# A minibinder against a plasmid stabilization protein

The starting design is a 94-residue minibinder that lays a β-sheet against a plasmid stabilization protein from a candidate-phylum bacterium. All structures and binding effects described here are computed, and none is an experimental finding.

Target sequence: MQIRYHKNFEKHFRLLPEKLKQKTKFIIARFIQEPTHSSLRNHPLTGRLKGKRAISVTGNLRIIFEEYNNYVIVLMLDIGTHNQIY

Starting binder: MTKAEKAREELLKLIDFEKVEKTKFWVDLEIDDDDSLELDFFSDDNRLIKFWIPKKGEYLFWAFKGVTLEEEKKFKTFEEFKEKAVKFAKEIIQ

Backbone model:
């Protein structure tokens, strides 16, 4: 798996409290190991975000990403709450 | 009250979150937009313990050390789930 981080993801990640930065690092490590594990709640998005996917960091904090060729390439597009993203 | 909201109320009464946050663990107790409940304990030494109540179905538990899944359980009742969560919280407070 090759992961690229979009500028928006990097910007919003840096603004997170340290607690949530650490939790996000955990979730990304789990995602690298097994991107479809049920605990990640990995699911496709609809509407204006069609073609993108989300995984959960906390109840309302999500990572938005695109994957290509069965997770060979992943672009981490953004991180934010439901209201910030949807 | 939803299933998640009732569970949150009980967990708030039974777990001393102030004492948990004096340990190496951060703790999250949150309700998601889909009416699921998440109780997570995590630390900077790569531990993640996740308790999850979906809107429908069984109560779920995962314990991770780094990327390794060390334990997974499903509970049919909130009482079993609650007992596991309260026991874990008490153990880390000690």
């Amino acid at each position: 798996m090759q992961i690229r981080y979009h500028k928006n993801f990097e910007k919003h990640f840096r603004l997170l409290p340290e607690k949530l930065k650490q939790k996000t690092k955990f979730i990304i490590a789990r995602f690298i190991q097994e991107p479809t594990h049920s605990s990640l709640r990995n699911h496709p998005l609809t509407g204006r975000l069609k073609g993108k996917r989300a995984i959960s960091v906390t109840g309302n904090l999500r990572i938005i990403f695109e994957e290509y060729n069965n997770y060979v390439i992943v672009l981490m597009l953004d991180i934010g709450t439901h209201n910030q993203i949807y | 009250m939803t299933k998640a909201e009732k569970a949150r109320e009980e967990l708030l009464k039974l777990i001393d979150f102030e004492k948990v946050e004096k340990t190496k663990f951060w703790v999250d107790l949150e309700i998601d937009d889909d009416d699921s409940l998440e109780l997570d304990f995590f630390s900077d030494d790569n531990r993640l313990i996740k308790f999850w109540i979906p809107k429908k179905g069984e109560y779920l538990f995962w314990a991770f050390k780094g990327v390794t899944l060390e334990e997974e359980k499903k509970f049919k009742t909130f009482e079993e789930f609650k007992e596991k969560a309260v026991k874990f919280a008490k153990e880390i407070i000690q």

The binder's Trp26, Phe42, Asn46, Phe64 and Val67 lie along a target helix presenting Lys19, Gln22, Lys23, Phe26, Ala29, Arg30 and Gln33. Binder Asp28, Glu38 and Asp40 form salt bridges with target Lys23, while an acidic binder loop, Asp32 to Asp34, meets target Arg41 and Arg62.

Substitutions are always in the binder. Each variant is made from, and compared with, the best design so far, called the template.

## 1. D32P

Binding-wise, the D32P variant is predicted to be improved. Binder Asp32 forms salt bridges with target Arg41 and Arg62 and rests against Gly59, and proline keeps only the Gly59 contact. Elsewhere, binder Phe42 gains target Gln22, but Val27 and Asp28 lose their bonds to Lys19, and Glu38 leaves Thr58. These contacts do not explain the gain, though proline may stiffen the loop in a useful shape. D32P enters the template.

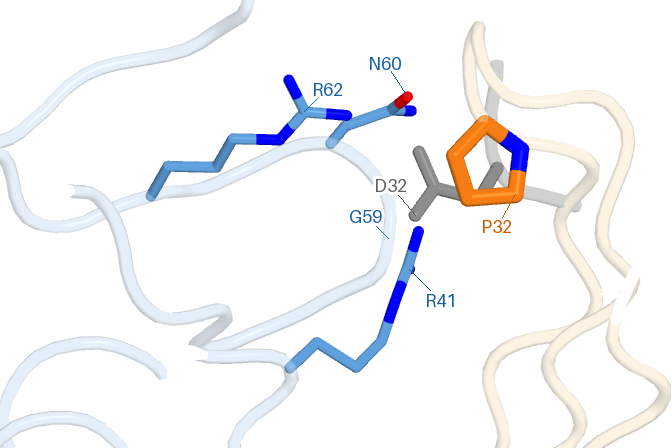
D32P, with the old side chain in gray, the new one in orange, and target Arg41, Gly59, Asn60 and Arg62 in blue. In every panel, a dashed line is a polar contact in that particular model; the discussion ignores those that don't recur across predictions.

## 2. N46H

As a result of N46H, predicted affinity decreases sharply. Binder Asn46, on the third strand, lies against target Phe26. With histidine the binder has no reliable placement on the target, perhaps because the larger ring does not fit there.

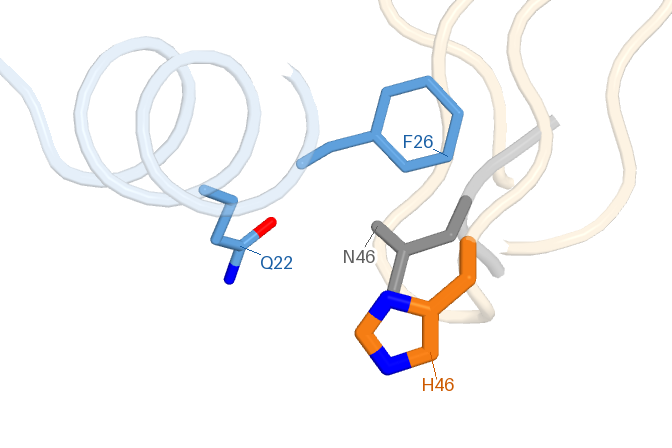
N46H beside target Gln22 and Phe26.

## 3. E38R

E38R: a much worse binder, by prediction. Binder Glu38, on the second strand, hydrogen-bonds to the backbone of target Gly59, and the arginine variant finds no dependable binding mode. Arginine cannot accept a hydrogen bond as a carboxylate does, and it probably brings unwelcome positive charge near target Lys23 and Arg41.

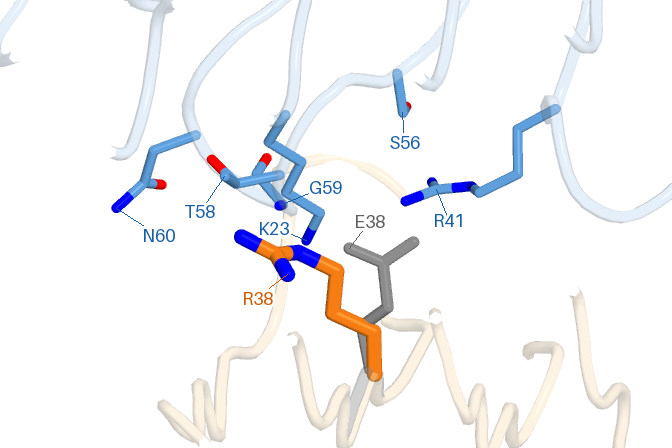
E38R laid onto the earlier design's pose, with target Lys23, Arg41 and Gly59.

## 4. F64Y

Given F64Y, the variant is expected to fall far short of the template in binding the target. Binder Phe64, on the fourth strand, sits against target Arg30 and Ser39. Tyrosine adds only a hydroxyl, yet the modelled complex becomes uncertain. The site may lack room for it, or a partner to offset the cost of burying it.

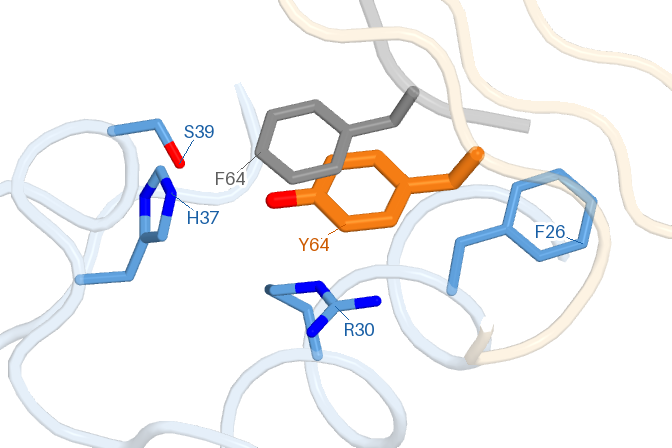
F64Y among target Phe26, Arg30, His37 and Ser39.

## 5. E30Q and F42I

The variant with E30Q and F42I is computed to have improved binding. Binder Glu30 hydrogen-bonds to target Gly59 and Asn60, whereas neutral Gln30 simply rests on Gly59. Binder Phe42 spans target Gln22, Lys23 and Phe26, while the smaller isoleucine touches only Lys23.

Around them, binder Trp26 gains contact with target Lys23, Asp28 hydrogen-bonds to Thr58, and Asp33 makes a backbone hydrogen bond to Asn60. Asp33 loses its hydrogen bond to target His82, and Asn46 comes away from Phe26. Isoleucine favors strands and may help the sheet settle, but neither substitution can be credited alone. Both join the template.

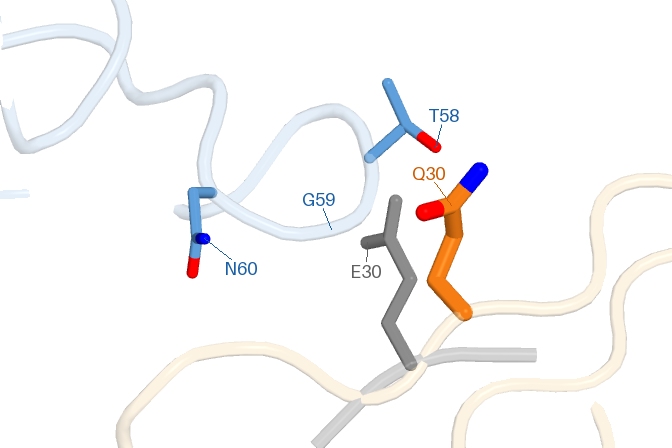
E30Q next to target Thr58, Gly59 and Asn60.

## 6. E38S

With E38S, modelled affinity drops steeply. The template's Glu38 still bonds to the target's Gly59 backbone, and the serine variant has no well-defined pose. Serine adds neither bulk nor positive charge, so the likely problem, shared with arginine, is the loss of glutamate's long-reaching carboxylate.

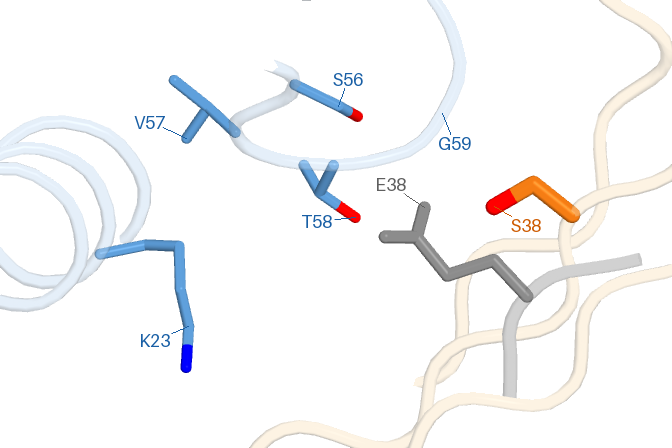
E38S near target Lys23, Thr58 and Gly59.

## 7. D40Q and L69F

D40Q with L69F: a far weaker predicted binder. Binder Asp40 forms a salt bridge with target Lys23, while Leu69, on the fifth strand, only grazes target His37. The variant cannot be placed with confidence. Neutral glutamine would give up the salt bridge, although the bulkier phenylalanine could also be responsible.

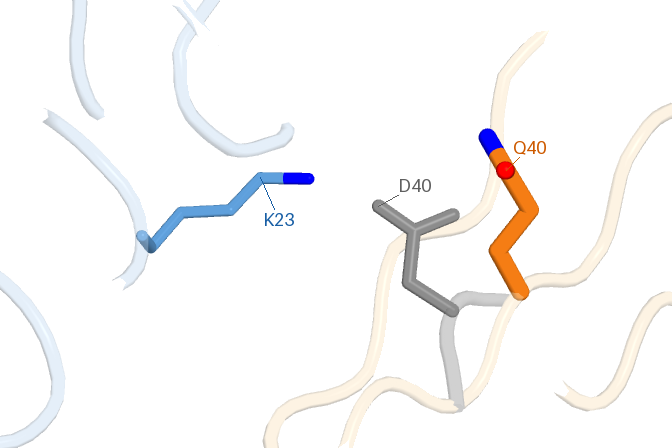
D40Q facing target Lys23.

## 8. W26E

Given W26E, the variant is expected to bind far less well than the template. Binder Trp26, on the first strand, lies against target Lys19 and Lys23. Glutamate might seem a natural partner for them, but no convincing complex emerges. Lysines also have long hydrocarbon stems, and covering these with a broad ring appears to matter more here than matching their charge.

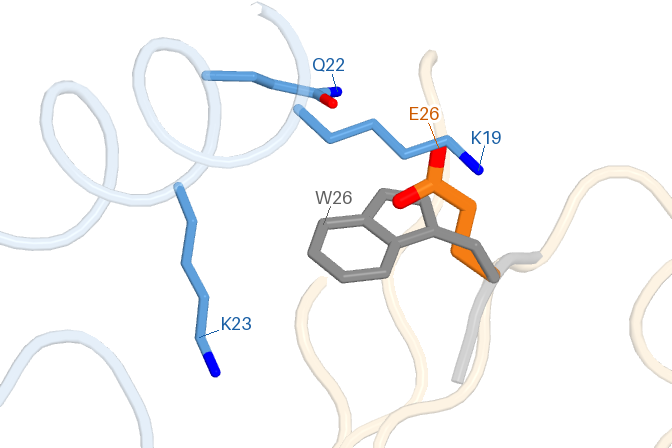
W26E laid onto the earlier design's pose, with target Lys19, Gln22 and Lys23.

## 9. E38K and G66R

Binding-wise, the variant with E38K and G66R is predicted to be severely impaired, and its pose is unresolved. Lysine removes the carboxylate with which binder Glu38 holds the target's Gly59 backbone. Binder Gly66, in a loop, skims target Phe26 and Arg30, where arginine could add crowding and repulsion. The earlier results at position 38 suggest that losing glutamate would be enough.

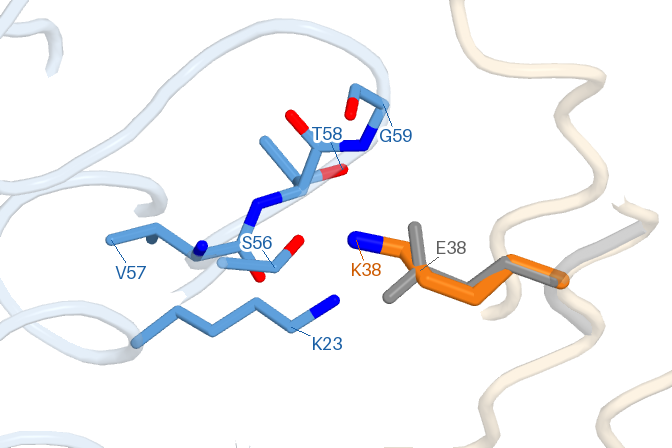
E38K laid onto the earlier design's pose, with target Lys23, Thr58 and Gly59.

## 10. D33E

As a result of D33E, computed affinity decreases greatly. Binder Asp33 forms a salt bridge with target Arg62 and touches Asn60, to which it also makes a backbone hydrogen bond. Glutamate keeps both Asn60 contacts and reaches His82, but loses the salt bridge.

Elsewhere, binder Glu38 pairs with target Arg41, Asp40 leans on Lys23, and Ile42 replaces Leu48 against Phe26. These gains evidently do not compensate. With the charge unchanged, the extra methylene may put the carboxylate in the wrong place for this loop.

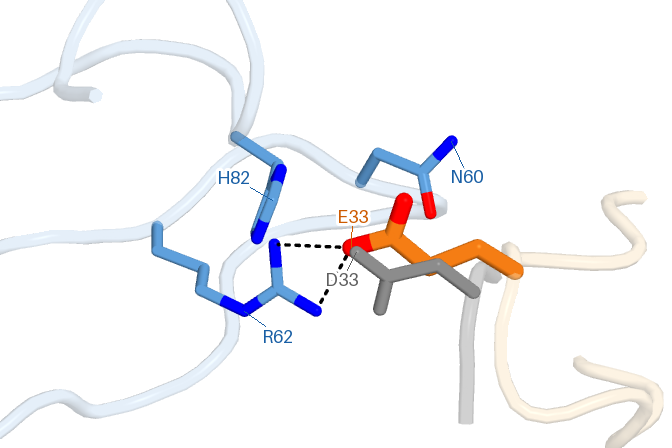
D33E with target Asn60, Arg62 and His82.

## 11. E21N and D40Q

E21N with D40Q: a much poorer binder in the prediction, with no settled pose. Binder Glu21, on the second helix, only brushes target Lys19, whereas Asp40 pairs with Lys23. D40Q has now fared badly with two different partners, which points to the lost salt bridge without isolating it.

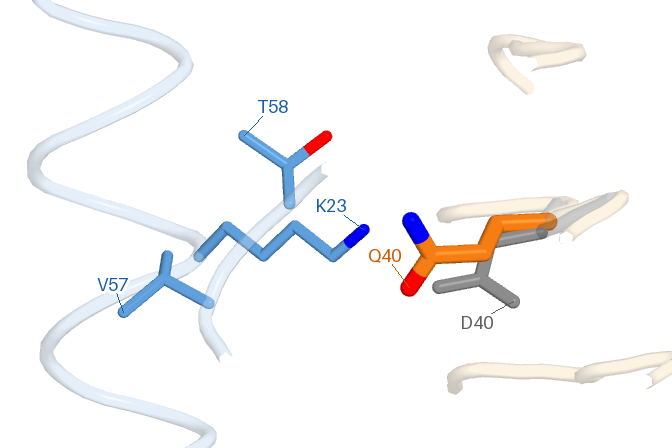
D40Q laid onto the earlier design's pose, with target Lys23, Val57 and Thr58.

## 12. F64L

Given F64L, the variant is expected to far surpass the template in binding the target. Binder Phe64 touches target Phe26, Arg30 and Ser39, while leucine touches Phe26 alone. The binder's acidic loop also shifts: Pro32 and Asp34 come to rest against target Arg41, and Asp33 forms a salt bridge with it. Pro32 leaves target Gly59, Asp33 loses its backbone bond to Asn60, and Trp26 leaves Lys23.

Taken with F64Y, this suggests a tight spot where a smaller nonpolar side chain lets the whole sheet seat better. F64L is carried into the template.

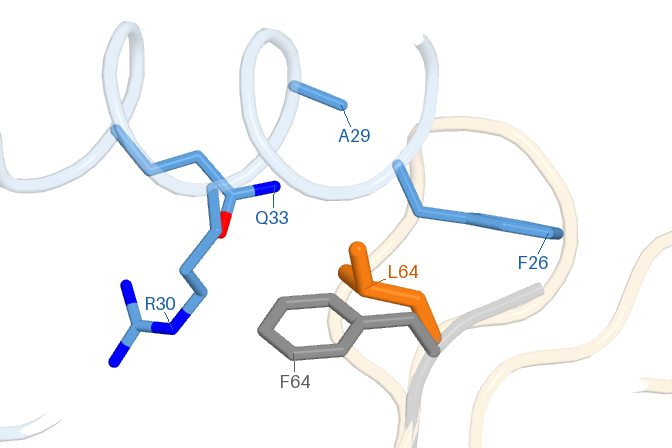
F64L, with the old binder laid onto the new pose, beside target Phe26, Ala29, Arg30 and Gln33.

## 13. I42S and W52F

The variant with I42S and W52F is modelled as badly impaired in binding and has no trustworthy placement. Binder Ile42 now lies against target Gln22, and Trp52, on the third strand, covers target Ser38 and Ser39. Both substitutions shrink a contacting side chain, so either could leave a gap.

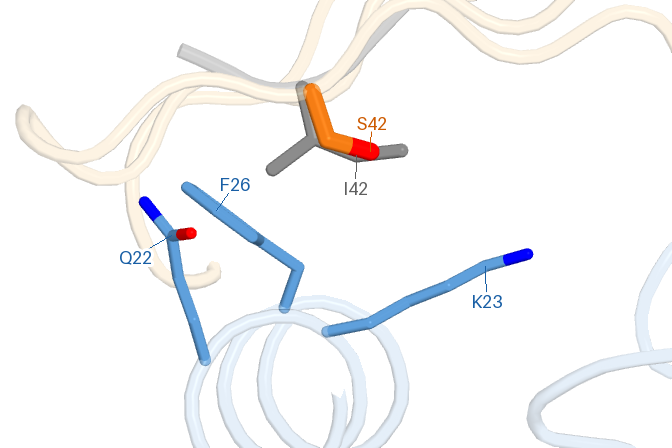
I42S laid onto the earlier design's pose, with target Gln22, Lys23 and Phe26.

## 14. L48M and E72K

With L48M and E72K, predicted affinity falls heavily, and the pose becomes doubtful. Binder Leu48 rests on target Phe26. Binder Glu72, on the fifth strand, forms a salt bridge with target Arg30 and a hydrogen bond with His37, despite lying near acidic Glu34. Lysine might suit Glu34 but would repel Arg30, and flexible methionine may cover Phe26 less snugly. The two effects cannot be separated.

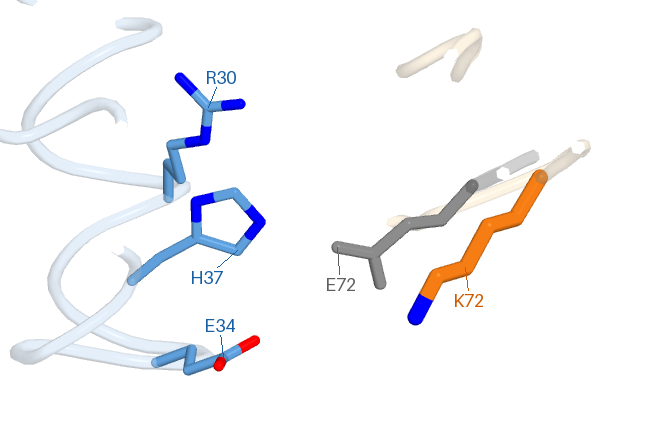
E72K among target Arg30, Glu34 and His37.

## 15. E38K and R47L

E38K with R47L: a far worse binder as computed, lacking any clear binding mode. In this template, binder Glu38 holds both the Gly59 backbone and Lys23 of the target, while Arg47 has only marginal contact with Phe26. Lysine would replace the salt bridge with repulsion, making E38K the likelier cause.

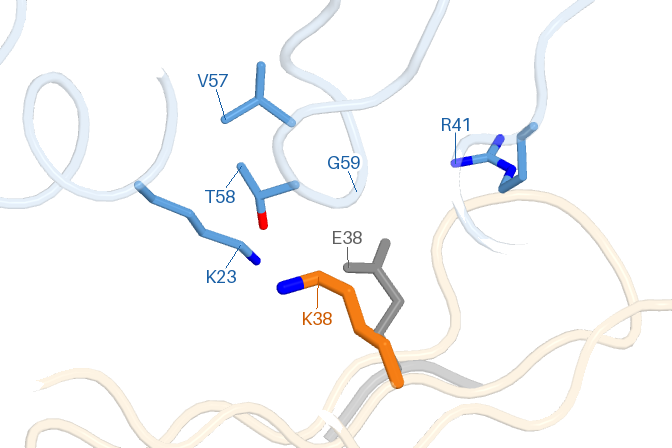
E38K laid onto the earlier design's pose, with target Lys23, Arg41 and Gly59.

## 16. D34W and V67F

Given D34W and V67F, the variant is expected to trail the template by a wide margin. Binder Asp34 lies against target Arg41 in a salt bridge, whereas tryptophan makes no lasting target contact. Binder Val67 touches target Ala29 and makes a backbone hydrogen bond to Gln33, which phenylalanine merely grazes.

Binder Glu38 also loses its salt bridge to target Lys23, and Leu69 leaves Arg30. Both loops lose their grip despite the larger side chains, and either change could be to blame.

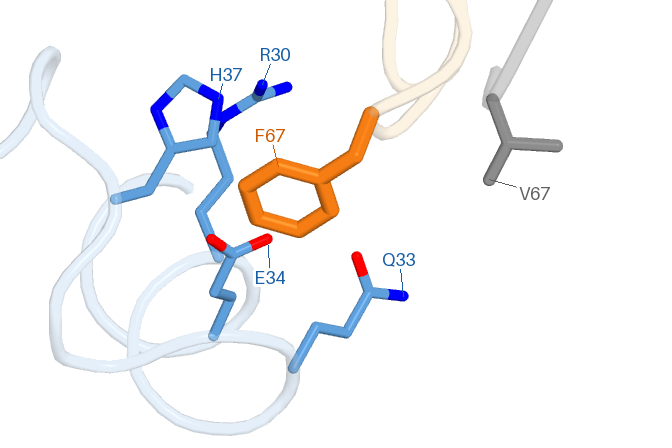
V67F, with the old binder laid onto the new pose, beside target Arg30, Gln33, Glu34 and His37.

## 17. I42A and N46M

Binding-wise, the variant with I42A and N46M is predicted to be greatly impaired, with an uncertain pose. Binder Ile42 contacts target Gln22, and Asn46 lightly touches Gln22 and Phe26. The result echoes I42S and N46H: position 42 may need more bulk than alanine offers, and position 46 may have little spare room.

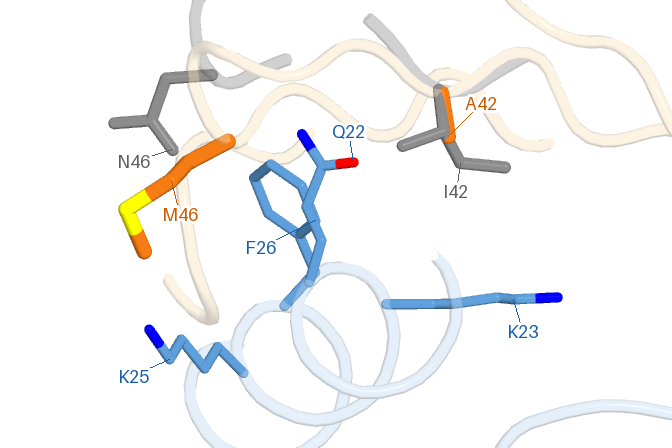
I42A and N46M laid onto the earlier design's pose, with target Gln22, Lys23, Lys25 and Phe26.

## 18. D34E and E38F

As a result of D34E and E38F, modelled affinity decreases markedly, and no reliable complex forms. Glutamate keeps the charge that binder Asp34 offers target Arg41, but lengthens its reach. Phenylalanine can make neither of Glu38's polar bonds, to target Lys23 and Gly59. This fits the other replacements of Glu38 and leaves the effect of D34E unknown.

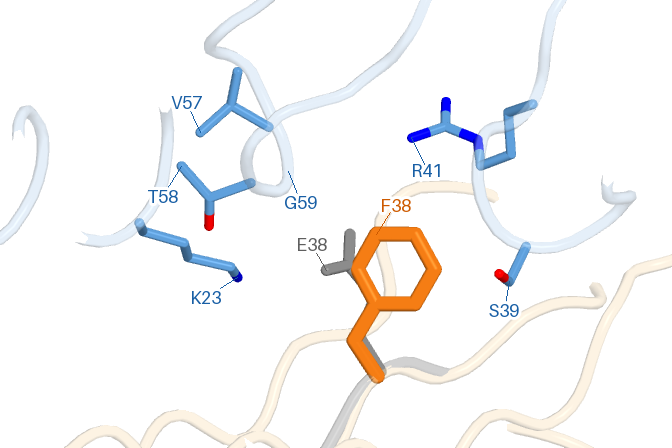
E38F laid onto the earlier design's pose, with target Lys23, Arg41 and Gly59.

## What this target wants from a binder

The best design is variant 12, carrying E30Q, D32P, F42I and F64L. It is predicted to bind far better than the starting design, with a confidently modelled interface.

Final binder: MTKAEKAREELLKLIDFEKVEKTKFWVDLQIPDDDSLELDFISDDNRLIKFWIPKKGEYLFWALKGVTLEEEKKFKTFEEFKEKAVKFAKEIIQ

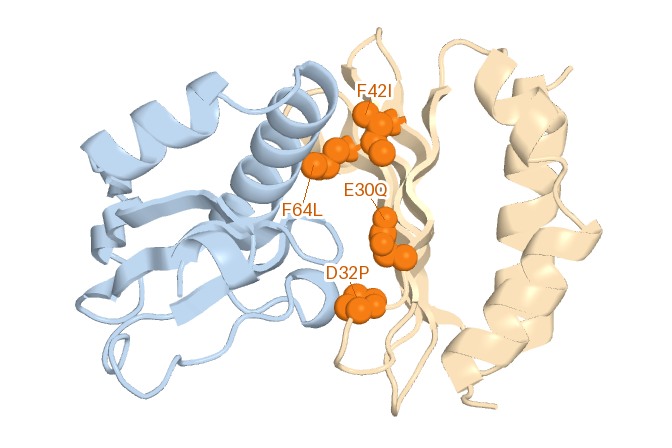
The final complex, with the target pale blue, the binder pale orange, and side chains that differ from the start as orange spheres.

The predictions favor well-placed acids facing the target's basic residues. Binder Asp28, Glu38 and Asp40 surround target Lys23, Asp33 and Asp34 engage Arg41, and Glu72 pairs with Arg30. The evidence is strongest for Glu38, which also bonds to the target's Gly59 backbone and loses out with every replacement tried. Length matters too, since aspartate is preferred to glutamate at position 33.

Along the target helix, the predictions favor nonpolar side chains of the right size: broad Trp26 against target Lys19, medium-sized Ile42 against Gln22, and Leu48 and Leu64 against Phe26. Binder Trp52 covers target Ser38 and Ser39, Val67 meets Ala29, and proline suits loop position 32. Support for the residues at positions 30, 34, 40, 42, 48, 52, 67 and 72 comes only from paired substitutions and is less certain.

The predictions argue against neutralizing or reversing the acids at positions 38, 40 and 72, trading Trp26 for an acid, putting an aromatic ring at position 64, enlarging Asn46, or cutting position 42 down to alanine or serine.